Q: The target is an alpha/beta hydrolase, possibly a single domain of it.

Target sequence: MRFFSGFCFKNEEALFEPYLIKSAFCVAGFSYGAIQAFEYAFTCKERIDTLQLFSPAFFGDKNAKFKKLQTLSFTKNSDAYTQNFMQNCAYPSTFDMQPFFKKGSIEELSELLHYTWDEAHLRSLQERGVNIEVYIGEDDAIINALHVKDFFIPFATVYYLKKVGHILKN

Starting minibinder: MEYEKAFAINALGVTFTVVEDIDEDKKTVVVNVFPSGEPTDEELDILFEELRKIRREYKRRGYDVKFIIHLGGERYEVAVG

In silico complex, binder last:
Amino acid sequence: MRFFSGFCFKNEEALFEPYLIKSAFCVAGFSYGAIQAFEYAFTCKERIDTLQLFSPAFFGDKNAKFKKLQTLSFTKNSDAYTQNFMQNCAYPSTFDMQPFFKKGSIEELSELLHYTWDEAHLRSLQERGVNIEVYIGEDDAIINALHVKDFFIPFATVYYLKKVGHILKN
Amino acid sequence: MEYEKAFAINALGVTFTVVEDIDEDKKTVVVNVFPSGEPTDEELDILFEELRKIRREYKRRGYDVKFIIHLGGERYEVAVG
Repeated sequence: MRFFSGFCFKNEEALFEPYLIKSAFCVAGFSYGAIQAFEYAFTCKERIDTLQLFSPAFFGDKNAKFKKLQTLSFTKNSDAYTQNFMQNCAYPSTFDMQPFFKKGSIEELSELLHYTWDEAHLRSLQERGVNIEVYIGEDDAIINALHVKDFFIPFATVYYLKKVGHILKN
Repeated sequence: MEYEKAFAINALGVTFTVVEDIDEDKKTVVVNVFPSGEPTDEELDILFEELRKIRREYKRRGYDVKFIIHLGGERYEVAVG
């Protein structure tokens, strides 16, 4: 299987062990990494049975002002922005995020904020026989769990998990 | 553990959004079905074939399963054989 890491994350696939399909035909990604996993699966010529999207980065429901303030905040003090981001990823848990931390870039942040999930490409993956699974925590402090759920239902099996946040832990 | 499993069943001119509310501790599932419009008899036949598969799998796993179809703001509990 292949795993794509999220913004400011490294080696975090260990956090998703309870859900991961350990197969050569599984592609998975967390948050920003879910975008990369999807784009890889869409363009890849190799056999893919399952695409697993964990807390996929989704900001199509936010306006330009929100996105501009995020990038401005990062530019003014990236360490403070990052610390707050990682705390929100851990919420509601008190899990120690430091072993999984890798400083992200403004380019990565801008890309994830402005990414638009292409419905035709999602449908194309389904038509190729790829099973798309989406995992979302009810208490996610990074993305709007209900908006993401509603968006992906036509294309995927959505697992909406109670009492957990972005990293799917309580 | 309580969670939802949600997906779509496409049946000719109607899409059925299926939301399974699962309680693993109580071994119960409530399957809620939301049609995109008023289904025809043929579209309902497609739905019930899929609901029978869902029932069979959950019963195999020891769950009590209930099916509810939502039409025109009303809830209809249905028997699935």

All structures and outcomes here come from computational prediction, with no binding measured.

What does Y3L+K5H do to the starting design?

A: The modelled interface deteriorates. In the binder's first strand, Tyr3 rests against the target's Tyr159 and Leu161, Lys5 against its Thr157 and Tyr159, and Phe7 grazes its Ile153 and Ala156. This design also carries F7I, and the triple mutant has no reliable placement, so blame cannot be assigned.

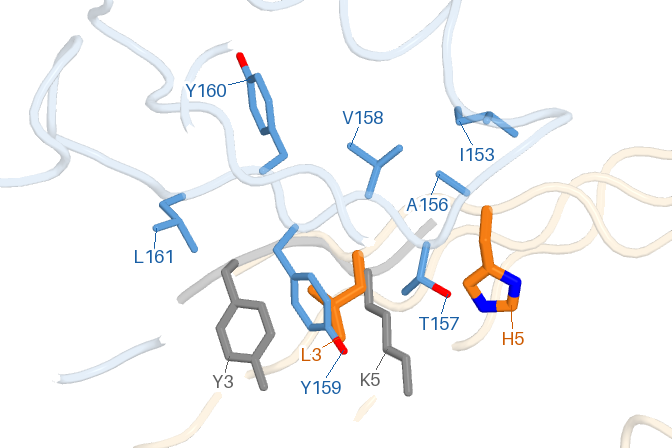
Y3L and K5H overlaid on the parent's pose near target Tyr159 and Leu161, with old side chains gray, new ones orange and target residues blue. These views use one predicted model apiece and draw its polar contacts as dashes; the text goes by what most predictions agree on, which may be fewer bonds.

Q: What about E2W+A6Q?

A: It scores below the parent. Binder Glu2 only brushes target Lys162, while Ala6 sits against target Ile153 and shares a backbone hydrogen bond with Val158. Polar glutamine may suit that greasy spot poorly, but the new pose is uncertain.

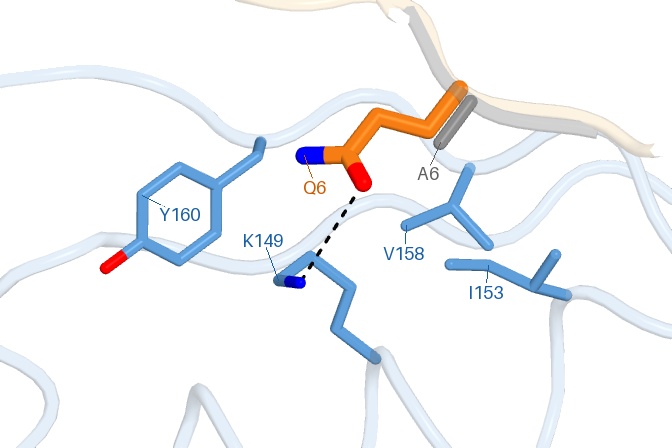
A6Q beside target Ile153 and Val158.

Q: And E2K+E4Y+A6E?

A: Computed binding goes down, with no dependable pose. The parent's Glu4 forms a salt bridge with target Lys149, and both lies against Tyr160 and hydrogen-bonds to it, backbone to backbone. Tyrosine cannot supply that charge, and glutamate at 6 would face hydrophobic Ile153.

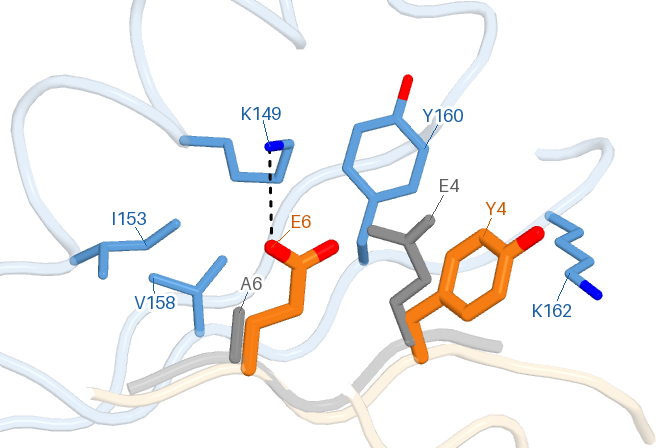
A6E and E4Y near target Lys149, Ile153 and Tyr160.

Q: How does Y3N+E4F+A6S fare?

A: It is predicted to bind more weakly, and its docking is unresolved. Asparagine lacks the ring Tyr3 lays against target Tyr159, phenylalanine cannot form the salt bridge, and serine adds polarity beside Ile153. Any could contribute.

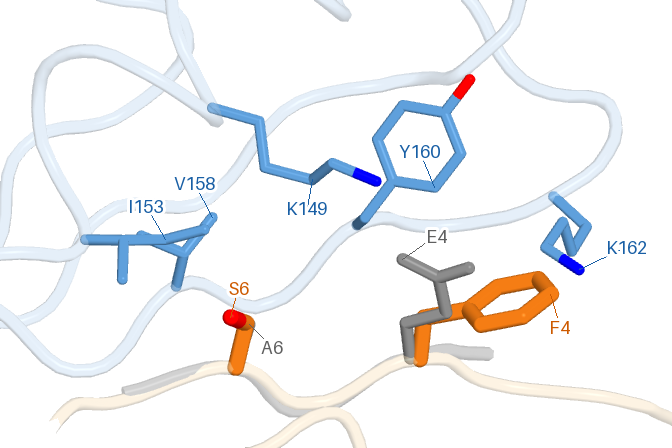
E4F and A6S superimposed on the parent's pose, near target Lys149 and Ile153.

Q: What happens with N10R+T15I+Y63F?

A: The modelled interface improves, making this the new parent. Asn10, further along the first strand, has no lasting target contact, whereas Arg10 hydrogen-bonds to the backbone of target Pro154. Its reach may help, despite the like charge of target Arg123 nearby. Positions 15, in the second strand, and 63, in a loop, make no stable contact before or after. No mutation can be credited alone.

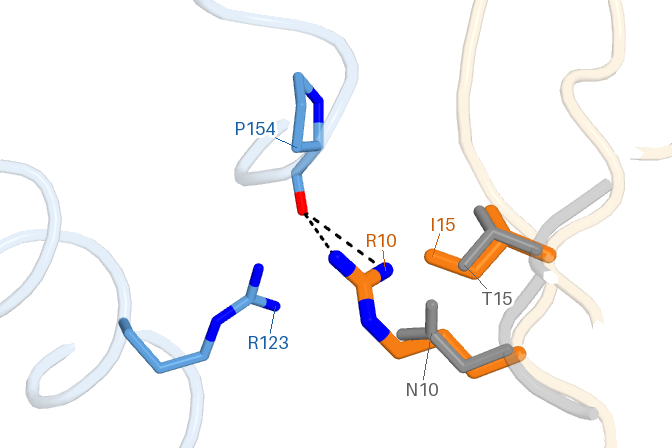
N10R and T15I, with target Arg123 and Pro154.

Q: Next is E4V+K5L+A6M.

A: Computed binding drops sharply, and no trustworthy pose emerges. Valine gives up Glu4's charge pairing with target Lys149, while leucine and methionine alter the surfaces facing Tyr159 and Ile153. Simply making this strand greasier does not seem sufficient.

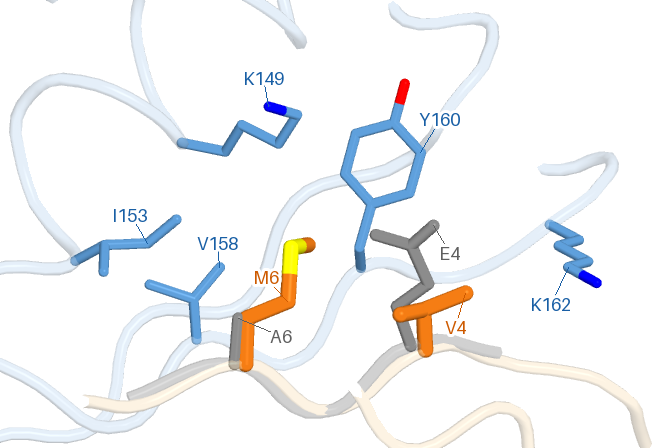
A6M and E4V near target Lys149, Ile153 and Tyr160.

Q: What does A6W+F7K+A8V give?

A: This design is expected to reduce affinity. In the parent, Phe7 lightly touches target Ile153, Ala156 and Thr157, and Ala8 grazes Ile153. Tryptophan may be too bulky for Ala6's place, though without a settled pose that is only an inference.

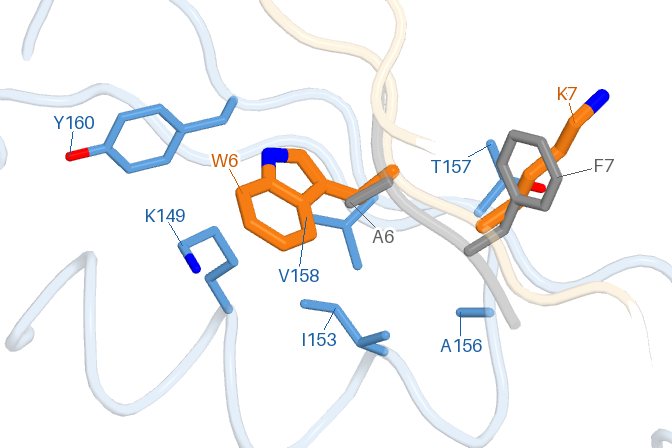
A6W and F7K beside target Ile153, Ala156 and Val158.

Q: And E2A+E4K+A6R?

A: It scores far below the parent and cannot be placed reliably. Lysine reverses the charge that pairs with target Lys149, and arginine adds another positive charge by Ile153. Repulsion is a plausible cause.

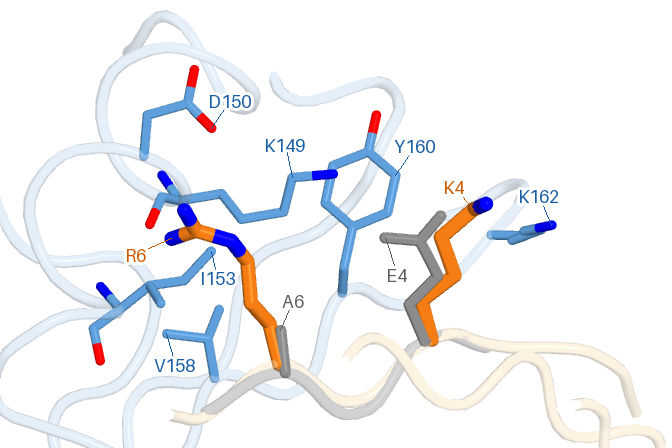
E4K and A6R laid over the parent's pose, near target Lys149, Asp150 and Ile153.

Q: How about R10P+I15T+Y76I?

A: The modelled interface deteriorates, leaving the pose uncertain. Proline cannot offer Arg10's hydrogen bond to target Pro154 and tends to disrupt strands. Neither position 15, reverting to threonine, nor Tyr76, in the fifth strand, has a steady target contact in the parent.

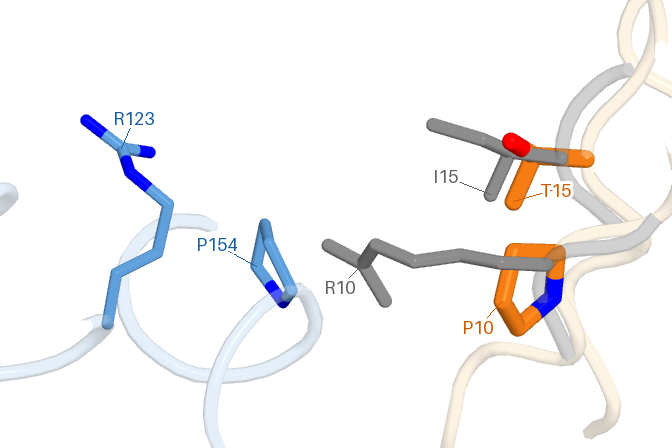
R10P and I15T, with target Arg123 and Pro154.

Q: What comes of E4S+F7R+R10E?

A: Predicted binding weakens. Glutamate at 10 might be expected to attract target Arg123, but it cannot donate a side-chain hydrogen bond to Pro154. Serine also forfeits the Lys149 salt bridge, and arginine replaces Phe7's ring. No clear pose separates these effects.

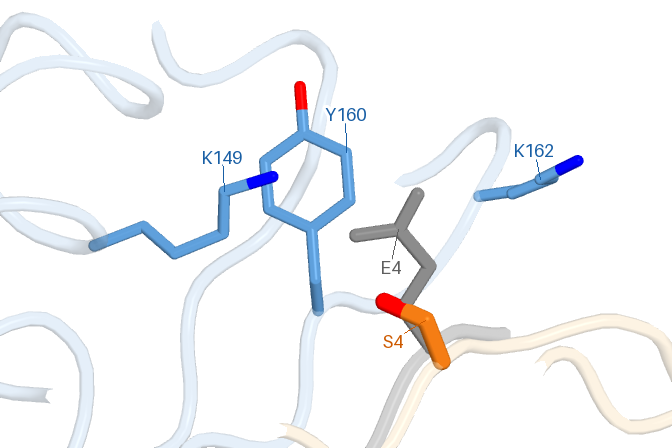
E4S near target Lys149, Tyr160 and Lys162.

Q: And Y3F+F7M+R10K?

A: It is predicted to bind much more weakly, with no credible placement. These mutations are conservative: phenylalanine keeps a ring for target Tyr159, methionine stays hydrophobic and lysine stays positive. The parent's contacts do not explain so large a loss.

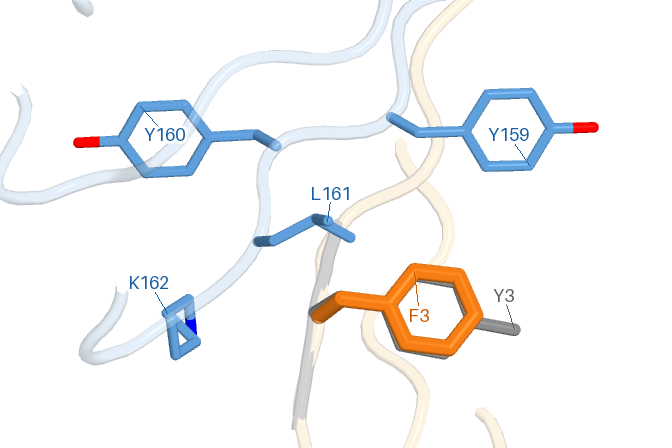
Y3F beside target Tyr159 and Leu161.

Q: What about E2D+E4H+R10E?

A: Computed binding goes down, and the docking is again uncertain. Aspartate keeps a negative charge near target Lys162, but histidine and glutamate remove the side chains that bond with Lys149 and Pro154. Either loss could matter.

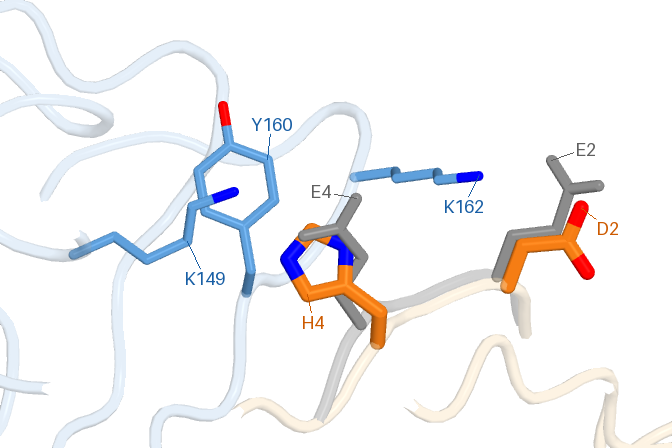
E4H and E2D near target Lys149, Tyr160 and Lys162.

Q: How does A6L+A8V+G81R do?

A: It is expected to enhance affinity greatly, and becomes the parent. Where Ala6 nestles against target Ile153 alone, Leu6 also reaches Lys149 and Val158, keeping the backbone hydrogen bond to Val158. Leucine plausibly fills this hydrophobic patch better. Val8 brushes Pro154 as well as Ile153, and position 81, at the binder's end, still makes no steady contact. Leu6 is the likeliest contributor, but is not tested alone.

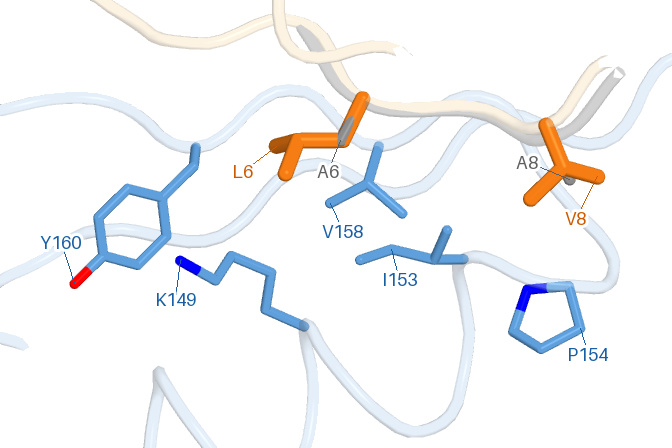
A6L and A8V with target Lys149, Ile153, Pro154 and Val158.

Q: Next is Y3R+L6M+F7V.

A: The modelled interface deteriorates badly, and no firm pose remains. Flexible, unbranched methionine may fit target Ile153 and Val158 less snugly than leucine. However, the rings at 3 and 7 disappear too, so the cause is ambiguous.

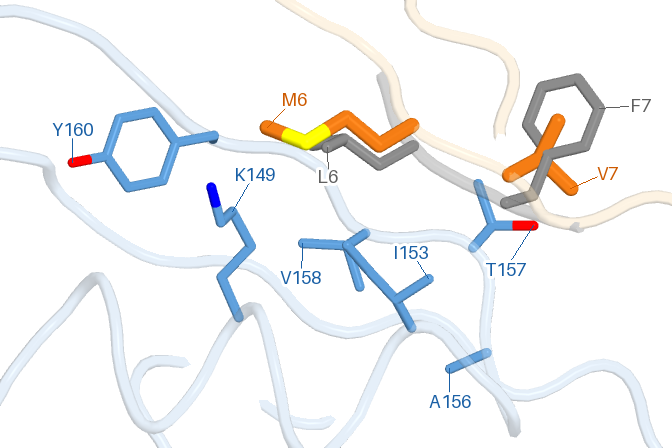
L6M and F7V near target Ile153, Ala156 and Val158.

Q: What does D45S+I46K do?

A: It scores above the parent and replaces it. Both positions lie in the binder's first helix, without steady target contact before or after, so contacts do not explain the gain. An effect on the binder's own fold or charge is possible.

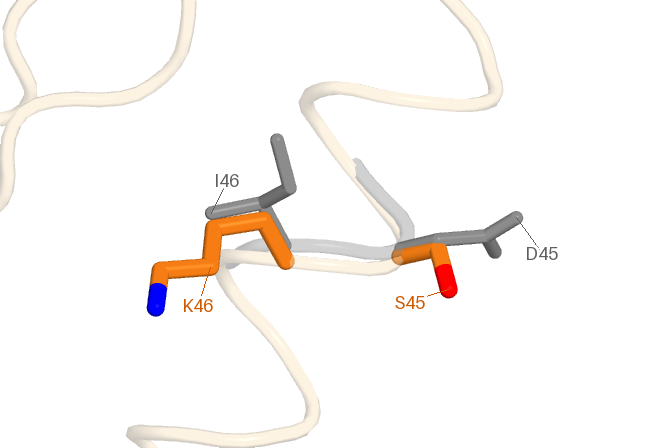
D45S and I46K, with no target residue near enough to draw.

Q: And Y3W+F7Y+R10L?

A: Computed binding falls steeply. Trp3 still lies against target Tyr159 and Leu161, and Tyr7 keeps Phe7's light touches, but Leu10 loses the hydrogen bond to Pro154. That suggests Arg10 matters, although the altered rings could share the blame.

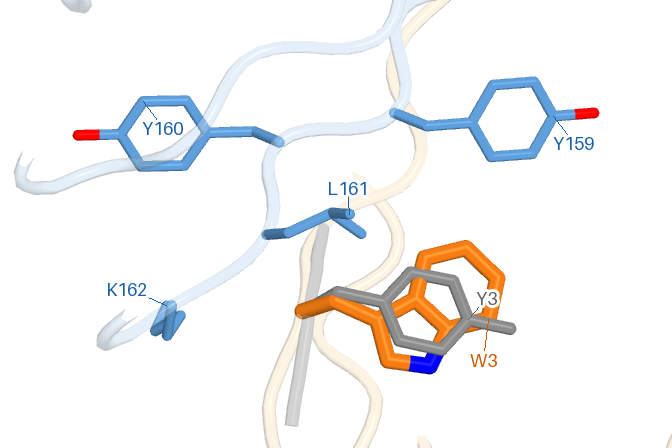
Y3W beside target Tyr159 and Leu161.

Q: Which design is best overall?

A: The one combining N10R+T15I+Y63F, A6L+A8V+G81R and D45S+I46K. It scores far above the starting design, with a confidently predicted interface.

Final sequence: MEYEKLFVIRALGVIFTVVEDIDEDKKTVVVNVFPSGEPTDEELSKLFEELRKIRREYKRRGFDVKFIIHLGGERYEVAVR

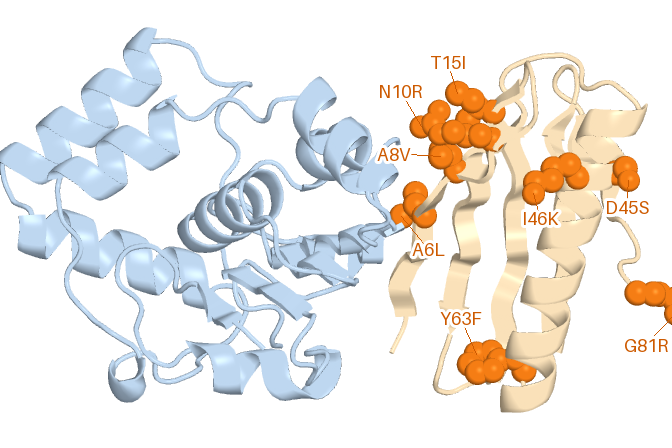
The final complex, with the target pale blue, the binder pale orange and side chains changed from the start as orange spheres.

Q: What does this target want from a binder?

A: The predictions favor an extended strand running along the target's own, with backbone hydrogen bonds from binder Glu2, Glu4 and Leu6 to target Lys162, Tyr160 and Val158, respectively. Position 4 suits a negative side chain for Lys149, and position 6 a medium, branched hydrophobic one against Ile153 and Val158. Position 10 suits arginine, reaching the backbone of Pro154. Met1, Tyr3 and Lys5 cover the target's Leu161, Tyr159 and Thr157.

The predictions disfavor designs that remove the charge at 4, put polar, charged or very bulky residues or methionine at 6, or replace Tyr3, Phe7 or Arg10, even conservatively. Since the mutations all come in groups, these preferences remain inferences.